# Reading an antibody interface on GcvH, swap by swap

The target was the glycine cleavage system protein GcvH from an unclassified Caballeronia: MDFPQELRYTASHEWIRVEPDGIAAIGLTSHAGEALGDIVFVELPNVGADVTAGLACALVESVKAASDIYAPLTGKVTAINETVKNSPDTMMEAPYENWLFKISFDGEQQLAPLLSADDYAHGLE

The starting binder was an antibody Fv, made of heavy and light variable domains: VH: QVQLVQSGAEVKKPGSSVKVSCKASGGVFSAYAISWVRQAPGQGLEWMGGIIIDYGTANYAQKFQGRVTITADESTSTAYMELSSLRSEDTAVYYCARGRRSDILNLTLAGYYMDIWGQGTTVTVSS VL: QSALTQPASVSASPGQSITISCTGTSSDIGNYKYVSWYQQHPGKAPKLLIFDVSQRPSGVSHRFSGSKSGNTASLTISGLQAEDEADYYCSSSNSNDEVVFGTGTKVTVL

Computed backbone of the complex, before any changes:
């Protein structure tokens, strides 16, 4: 199971792509997708909402399970992926391209607790 | 909007059985668990058992093992709790509650929390 | 398994903060993060306030917060309001894949 090396990860199976201007794109790993199965619904945070690292801010619902999605960073939601919201069954066709929401965050020190791809993969064993 | 609607109040004699239904609307029924919790008059909440819908297996509190059966029917999005050999101390309000996982990979009932509750069903056991 | 221990009652004036304790053992609260708190008004079904020790579902006031230390979980209600007058129950999963509720706490707003 290969995880993009340029991304950061959480133990709760979110990936993080750091973008310019203190923005991060957030999605679910391919491993989470395999565990969930066919995704039928996502509930994303509202644009402009405040989120806190480690707290639940979204929901994914599949035919097998419904589970919380946790914010990996503290900040403000700047965007949601309307394409994924409207067609959640396609999310796992390209899990590392199909981001769910974006956060504006302050301070690169917030990235320090996030996992590398190697550490994320090692934690799955 | 997610709702759990339970069957109506029942009056039962000691030694009989009761079967309470819990119909879910909204969401994907198979994605959740259903727990059953009772509350005797003036008393606290007491967990009786739960079922993870997709797995179809139930787990019961030791106190109720052998008297309670929890099942689910995916075709009607309805869970059931049947309590047998009723006694007067079984007089209570019986709630169903929907369980949601906090962790994508935790497959045990322990990892579920009760996010939506039914309105309750009063069961009165009297001679 | 014995119920988790809560104080029978707690009271305070509007605007004050209160903390409700919930004490178990290493077979439940001590080893499991699956601690929840429920609010129940008279004649109503319980309502989820907190899951996984400190997680607040959407729609629950920021005045409610949860924490855990050792075998004791705590619910704090800040800025106490009249509507907070209710019964409060903790719950925890245990080593037998069961859910155990606390004894319940009646909160009175003076």
């Amino acid at each position: 199971m290969d995880f993009p090396q340029e991304l950061r990860y959480t133990a709760s199976h979110e990936w993080i792509r750091v973008e310019p201007d203190g923005i991060a794109a957030i999605g679910l790993t391919s491993h989470a997708g395999e565990a969930l199965g066919d995704i039928v619904f996502v509930e994303l945070p509202n644009v402009g909402a405040d989120v806190t690292a480690g707290l639940a801010c979204a929901l994914v619902e599949s035919v097998k399970a419904a589970s919380d999605i946790y914010a990996p960073l503290t900040g403000k939601v700047t965007a949601i992926n309307e394409t994924v919201k409207n067609s959640p069954d396609t999310m796992m066709e390209a899990p590392y391209e199909n981001w769910l929401f974006k956060i504006s965050f302050d301070g690169e020190q917030q990235l320090a607790p996030l996992l590398s791809a190697d550490d994320y993969a090692h934690g799955l064993e | 909007q997610v709702q759990l609607v339970q069957s109506g109040a029942e009056v039962k004699k000691p030694g009989s059985s009761v079967k309470v239904s819990c119909k879910a609307s909204g969401g994907v029924f198979s994605a959740y668990a259903i727990s059953w919790v009772r509350q005797a008059p003036g008393q606290g909440l007491e967990w009786m058992g739960g079922i993870i819908i997709d797995y179809g297996t139930a787990n019961y509190a030791q106190k109720f093992q052998g008297r309670v059966t929890i099942t689910a029917d995916e075709s009607t999005s309805t869970a059931y709790m049947e309590l047998s050999s009723l006694r007067s101390e079984d007089t209570a309000v019986y709630y169903c509650a929907r369980g949601r996982r906090s962790d994508i990979l935790n497959l045990t009932l322990a990892g579920y929390y009760m996010d939506i509750w039914g309105q309750g069903t009063t069961v009165t056991v009297s001679s | 398994q014995s119920a988790l221990t809560q104080p029978a009652s707690v009271s305070a004036s509007p605007g004050q903060s209160i903390t409700i304790s919930c004490t178990g053992t290493s077979s439940d609260i001590g080893n499991y993060k699956y601690v929840s708190w429920y609010q129940q008004h008279p004649g109503k079904a319980p309502k989820l306030l907190i899951f996984d020790v400190s997680q607040r579902p959407s729609g629950v006031s920021h005045r409610f917060s949860g924490s855990k230390s050792g075998n004791t979980a705590s619910l704090t209600i800040s800025g106490l309001q009249a509507e907070d007058e209710a019964d409060y129950y903790c719950s925890s999963s245990n080593s037998n894949d069961e859910v155990v509720f606390g004894t319940g706490t009646k909160v009175t707003v003076l």

The site centered on a target strand running from Ala65 to Tyr70. On one side lay Leu59, Glu61 and a loop carrying Val63 and Lys64. On another, His13 and the helix residues Ala32, Ala35 and Leu36 formed a largely nonpolar patch. The antibody's heavy CDR-H3 loop followed the strand and reached that patch, CDR-H1 and CDR-H2 covered the Glu61 to Ala66 region, and light CDR-L2 met the target's Gly54 to Ala56 loop.

None of these antibodies was made or assayed, so every structure and binding effect here is a prediction. Each step changed the best design so far, called the reference, and was compared with it. Residues are numbered sequentially along each chain, without a special antibody scheme.

## 1. Heavy A31V/I104V

With heavy A31V/I104V, computed binding went down sharply. Heavy Ala31 had rested against the target's Ala65 and Ala66, forming a backbone hydrogen bond with the latter. Heavy Ile104 had packed against Ala32, Leu36 and Ser67, also hydrogen-bonding to Ser67 through its backbone. The variant could not be placed reliably on the target. Valine may have crowded position 31, underfilled position 104, or both.

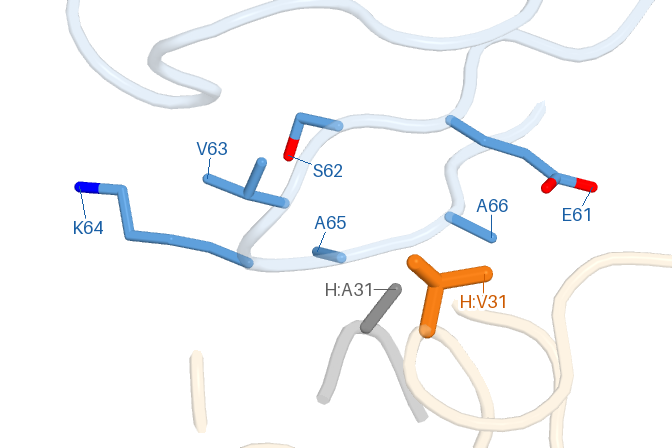
Heavy A31V beside target Glu61 through Ala66, with the old side chain in gray, the new one in orange and target residues in blue. Here and below, any dashes link polar atoms that lie close in one sampled model; some don't hold up in repeat predictions, and the text doesn't count them.

## 2. Heavy Y113R

Heavy Y113R came out behind in the prediction. Heavy Tyr113, in CDR-H3, had hydrogen-bonded to the target's Asp68. Arginine formed a salt bridge there instead, while light Gln55 lost its packing against target Tyr70. Asp68 already had a positive partner in heavy Arg100, so another charge may have added too little to repay the cost of shedding its water.

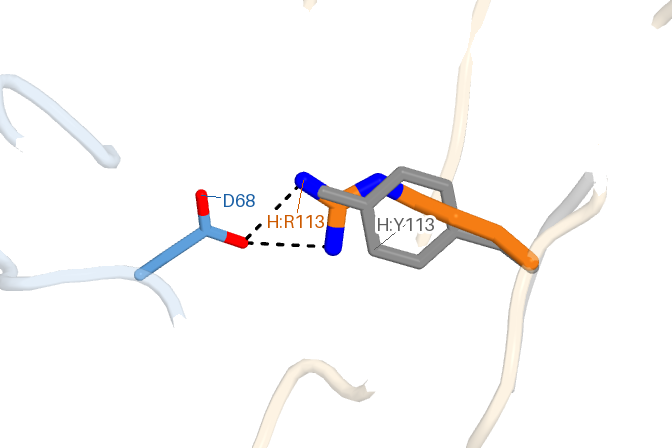
Heavy Y113R and target Asp68.

## 3. Heavy A31Y

The swap heavy A31Y was predicted to weaken binding greatly. Alanine's snug fit against target Ala65 and Ala66 gave way to a complex with no dependable pose. A backbone hydrogen bond holds two chains close, probably leaving little room for an aromatic ring. This also made Val31 a plausible suspect in step 1.

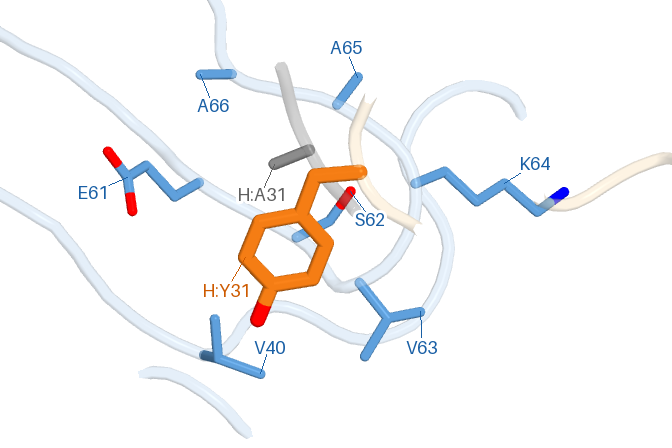
Heavy A31Y with target Val40 and Glu61 through Ala66.

## 4. Heavy Y32N/L105F

Heavy Y32N/L105F was computed to be strongly unfavorable. In CDR-H1, heavy Tyr32 had hydrogen-bonded to target Glu61 and packed against Glu61 and Ala66, while heavy Leu105 had lain against His13 and Ala35. Asparagine lacks tyrosine's reach and broad face, and phenylalanine needs more space than leucine. With the binding geometry left uncertain, neither swap could be singled out.

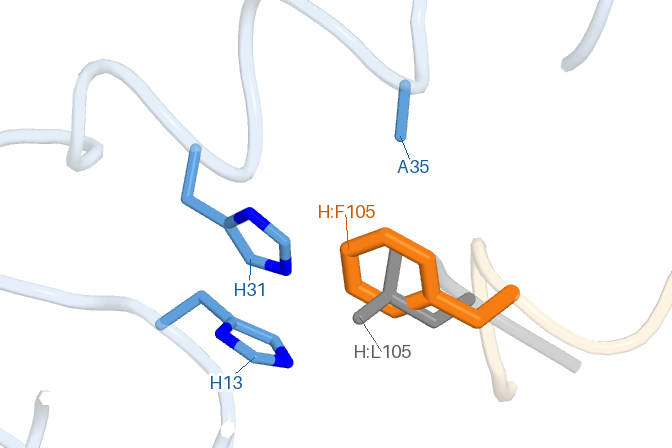
Heavy L105F among target His13, His31 and Ala35.

## 5. Heavy S102G

Computed binding went down with heavy S102G. The CDR-H3 backbone at this position kept its hydrogen bond to target Tyr70, and heavy Arg101 even gained a backbone hydrogen bond to Asp68. The contacts therefore did not explain the loss. Glycine may have made the loop more flexible and so more costly to hold in its bound shape.

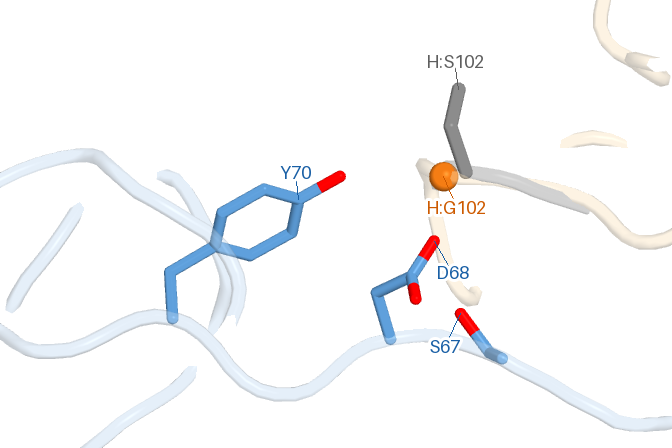
Heavy S102G near target Ser67, Asp68 and Tyr70.

## 6. Heavy R100Y/Y113W

The pair heavy R100Y/Y113W came out far behind in the prediction. Heavy Arg100 had packed against target Leu59 and Ala66 and formed a salt bridge with Asp68, which also accepted a hydrogen bond from heavy Tyr113. The swaps removed the positive charge and added bulky rings, and no convincing complex emerged. Either could have been responsible.

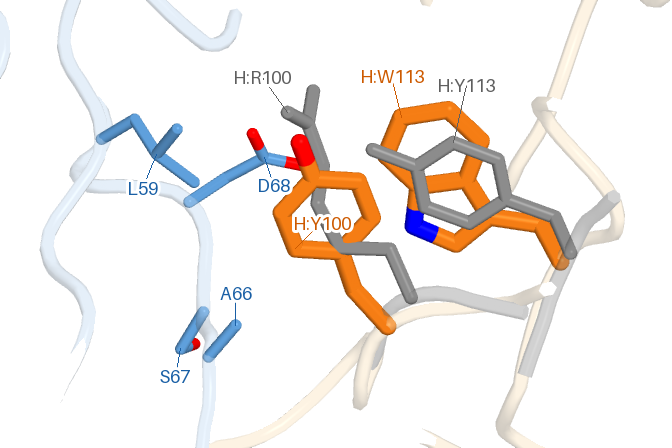
Heavy R100Y/Y113W with target Leu59, Ala66, Ser67 and Asp68.

## 7. Heavy L105I

Heavy L105I was predicted to strengthen binding, and it became the reference. Isoleucine kept leucine's contacts with target His13 and Ala35 and reached His31 as well. The rest of the loop adjusted: heavy Arg101 gained packing against Ala65, and both it and heavy Asp103 gained hydrogen bonds to Ser67, while heavy Ile104 lost its own. Leucine and isoleucine are the same size, so branching closer to the backbone apparently suited this patch better.

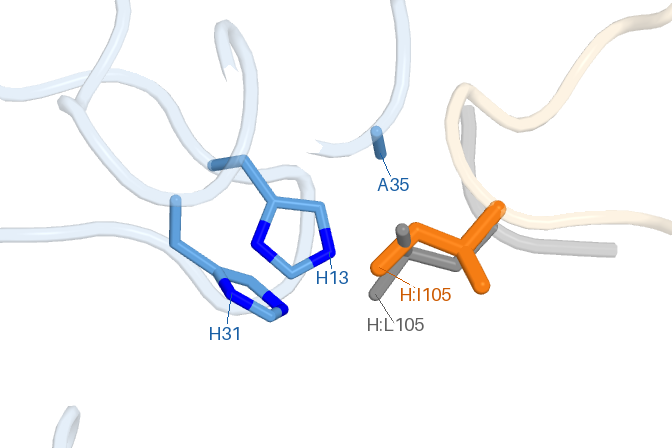
Heavy L105I among target His13, His31 and Ala35.

## 8. Heavy Y113F

With heavy Y113F, computed binding went up, and the swap joined Ile105 in the reference. Removing the hydroxyl ended the hydrogen bond to target Asp68 and left the ring only grazing it. Meanwhile, heavy Arg101 switched from its side chain to its backbone for bonding to Ser67, and heavy Ile104 recovered its backbone bond to that residue. Together with step 2, this suggested that Asp68 needed no polar partner at position 113, and that a nonpolar residue let the loop settle better.

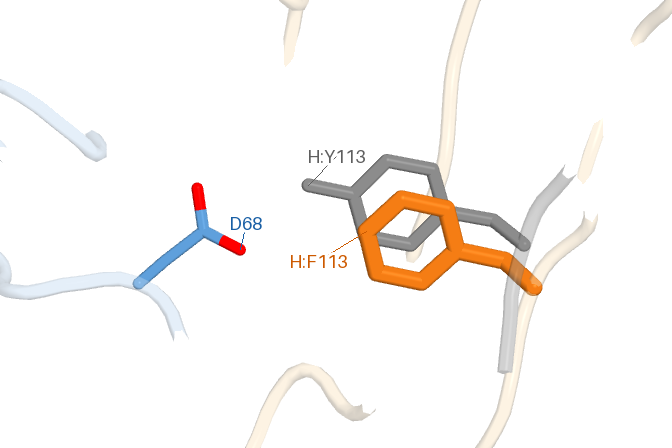
Heavy Y113F and target Asp68.

## 9. Heavy I104Y

Heavy I104Y was computed to be highly unfavorable. Isoleucine had nestled against target Leu28, Ala32 and Leu36. Tyrosine kept the last two and added packing against Ala35 and Ser67, but lost Leu28 and the backbone hydrogen bond to Ser67. Farther away, heavy Val28, Arg100 and Arg101 lost packing against Val63, Ala66 and Ala65, respectively. The ring was probably too large to seat in this hollow without displacing other parts of the binder.

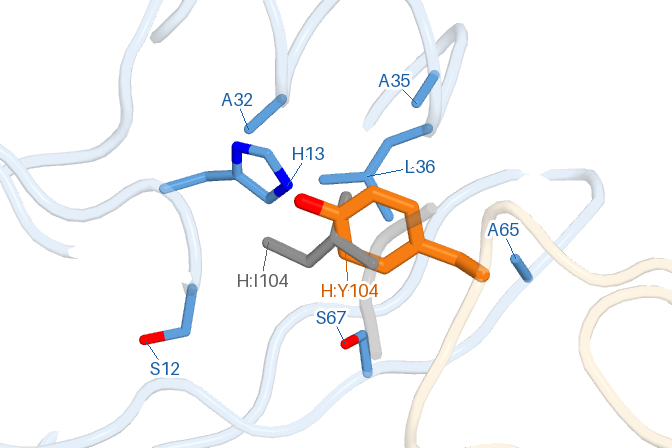
Heavy I104Y with target residues including His13, Ala32, Ala35, Leu36 and Ser67.

## 10. Heavy S102P/I104L

For heavy S102P/I104L, computed binding dropped steeply. Heavy Ser102 had made backbone hydrogen bonds to target Ser67 and Tyr70, and heavy Ile104 had filled the hollow by Leu28, Ala32 and Leu36. The variant had no trustworthy pose. Proline restricts the backbone and removes its amide hydrogen, while leucine changes the packing shape, but their effects could not be separated.

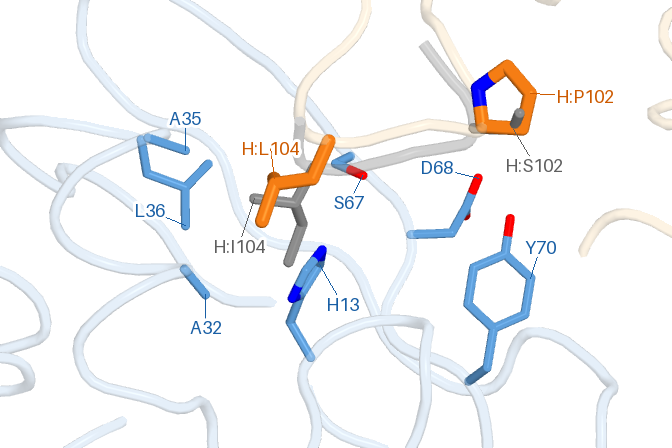
Heavy S102P/I104L with target residues including Ala32, Leu36, Ser67 and Tyr70.

## 11. Heavy D54M

The CDR-H2 swap heavy D54M was predicted to weaken binding. Methionine packed against target Lys64, as aspartate had. In CDR-H3, heavy Arg101 and Ile104 lost their backbone bonds to Ser67 and Arg101 lost contact with Ala65, although Ile104 gained packing against Ser67. Aspartate may have offered a useful attraction to the lysine even without a modelled salt bridge.

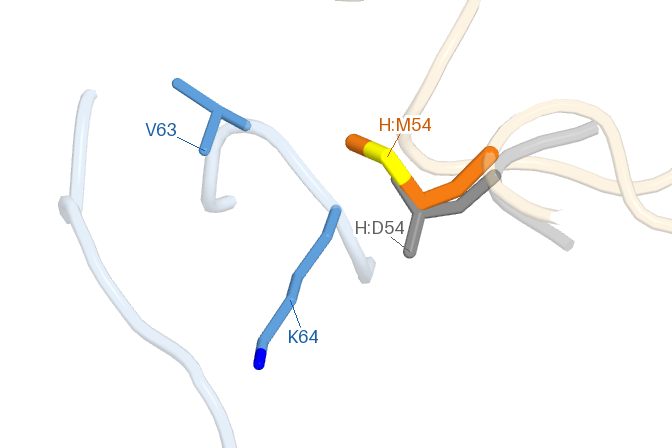
Heavy D54M beside target Val63 and Lys64.

## 12. Heavy V28D/R100K

Heavy V28D/R100K fell far behind the reference in the prediction. Heavy Val28 had packed against target Val40, Glu61 and Val63, with a backbone hydrogen bond to Glu61. Aspartate would put a negative charge beside that glutamate and those nonpolar groups. Lysine at heavy 100 kept the charge that paired with Asp68 but lacked arginine's flat, multiply bonding tip. No reliable pose was found, and the blame could not be divided.

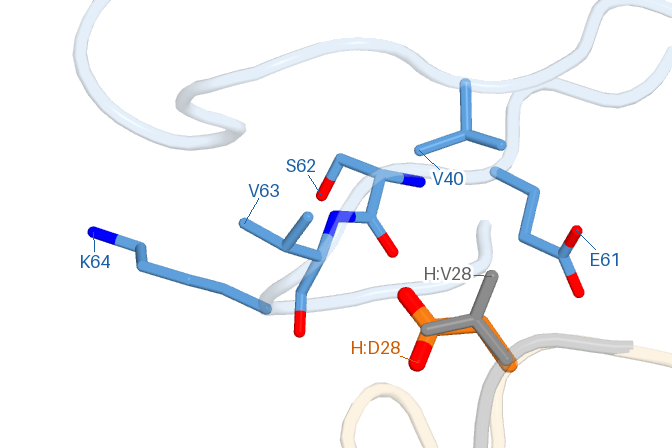
Heavy V28D, laid onto the earlier design's pose, with target Val40 and Glu61 through Lys64.

## 13. Heavy S102F

Heavy S102F was predicted to weaken binding severely. Serine's backbone had bonded to target Ser67 and Tyr70, whereas the phenylalanine variant had no clear placement. A large ring probably could not fit where the loop ran so close to the strand. Since glycine had also fallen short, the position seemed to favor a side chain that was small but present.

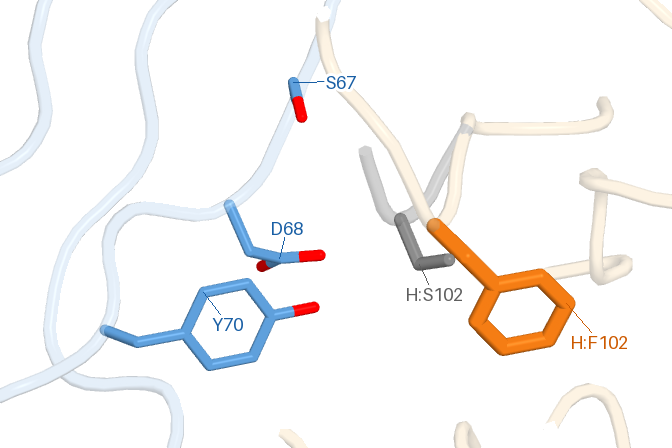
Heavy S102F near target Ser67, Asp68 and Tyr70.

## 14. Heavy D103E/F113M

Heavy D103E/F113M came out ahead in the prediction, and both swaps entered the reference. Heavy Asp103 had only brushed target Ser67, while glutamate made a backbone hydrogen bond to it. Heavy Met113, like phenylalanine, had little contact with Asp68. Heavy Arg100 gained packing against Ser67 and Asp68, and heavy Val28 lost its contact with Val40. A flexible methionine might have given Arg100 room to settle, but this step alone could not assign credit.

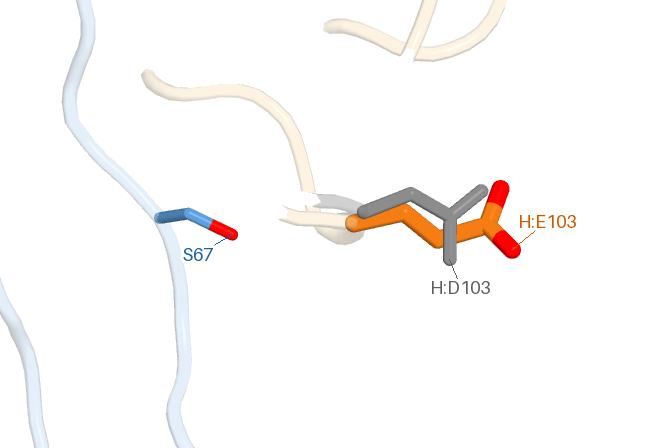
Heavy D103E and target Ser67.

## 15. Heavy R100Y

On its own, heavy R100Y sent computed binding far down. Arginine had stretched across target Leu59, Ala66, Ser67 and Asp68, forming a salt bridge with the last. Tyrosine supplies neither that charge nor that flexibility, and the complex could no longer be modelled with confidence. This swap may thus have been enough to explain step 6, leaving the effect of Trp113 unknown.

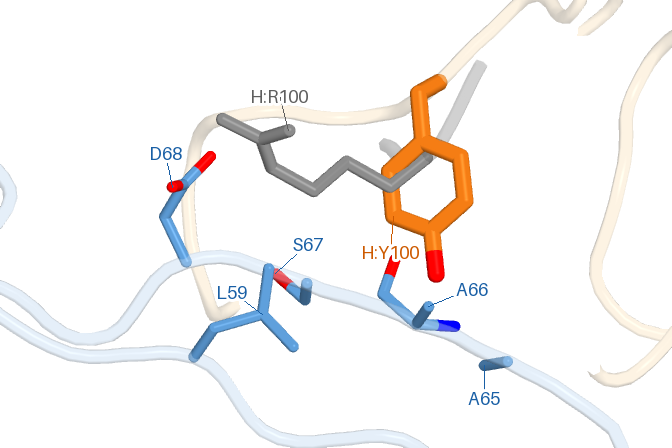
Heavy R100Y, laid onto the earlier design's pose, with target Leu59 and Ala65 through Asp68.

## 16. Light Q55F

Light Q55F was computed to be very unfavorable. Light Gln55 had hydrogen-bonded to the backbone of target Gly54 and Ala56 and packed against Leu55 and Tyr70. Phenylalanine merely skimmed Gly54, and the light framework residue Phe51 lost its packing against Asp68. Exposed backbone groups suit a polar partner, and the ring evidently could not replace glutamine's amide.

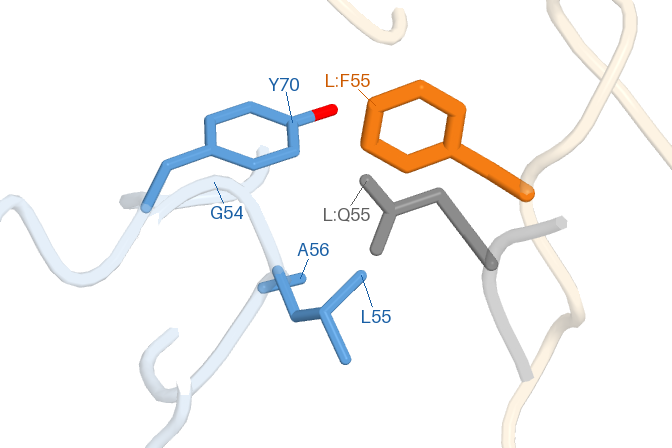
Light Q55F with target Gly54, Leu55, Ala56 and Tyr70.

## 17. Heavy E103D

Heavy E103D left computed binding about the same, so the reference kept glutamate. Returning to aspartate reduced the backbone hydrogen bond with target Ser67 to a faint contact, apparently at little cost. Because this variant retained Met113, the gain in step 14 most likely came from F113M.

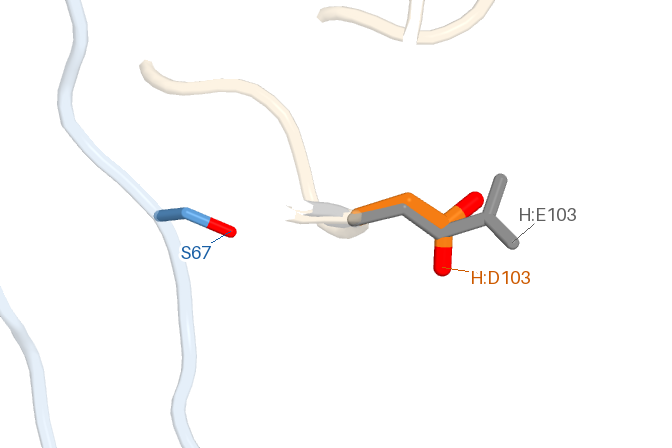
Heavy E103D and target Ser67.

## The resulting design

The best design was the reference from step 14. It carried heavy D103E/L105I/Y113M and came out far ahead of the start in the prediction, with a confidently modelled interface.

Its sequence was: VH: QVQLVQSGAEVKKPGSSVKVSCKASGGVFSAYAISWVRQAPGQGLEWMGGIIIDYGTANYAQKFQGRVTITADESTSTAYMELSSLRSEDTAVYYCARGRRSEIINLTLAGYMMDIWGQGTTVTVSS VL: QSALTQPASVSASPGQSITISCTGTSSDIGNYKYVSWYQQHPGKAPKLLIFDVSQRPSGVSHRFSGSKSGNTASLTISGLQAEDEADYYCSSSNSNDEVVFGTGTKVTVL

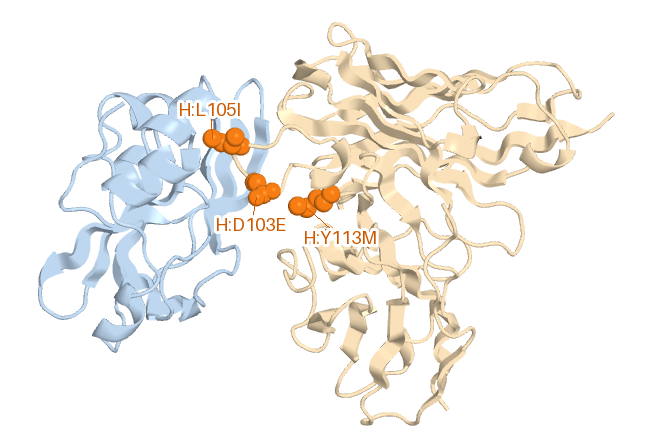
The whole final complex, with the target in pale blue, the binder in pale orange and side chains that differ from the start as orange spheres.

## What GcvH wants from a binder

The predictions favored close backbone contact with the target's Ala66 to Tyr70 strand, supplied by heavy 31 and heavy 101 to 104. That meant keeping small side chains at heavy Ala31 and Ser102, avoiding aromatic rings at both and glycine at 102. Heavy 103 accepted either aspartate or glutamate.

Around target Asp68, the predictions favored arginine at heavy 100 for the salt bridge and a nonpolar residue at heavy 113, with methionine apparently best. A second arginine there was computed to be unfavorable. The nonpolar patch by the helix preferred isoleucine at both heavy 104 and 105, with tyrosine a poor fit at 104.

At the edges, the predictions favored light Gln55 against the Gly54 to Ala56 backbone and heavy Asp54 beside Lys64, over nonpolar replacements. Heavy Val28 and Tyr32 held the Glu61 region, though neither was changed alone. Overall, the computed gains came from modest reshaping and from dropping a dispensable polar group, while new aromatic bulk at close contacts was consistently disfavored.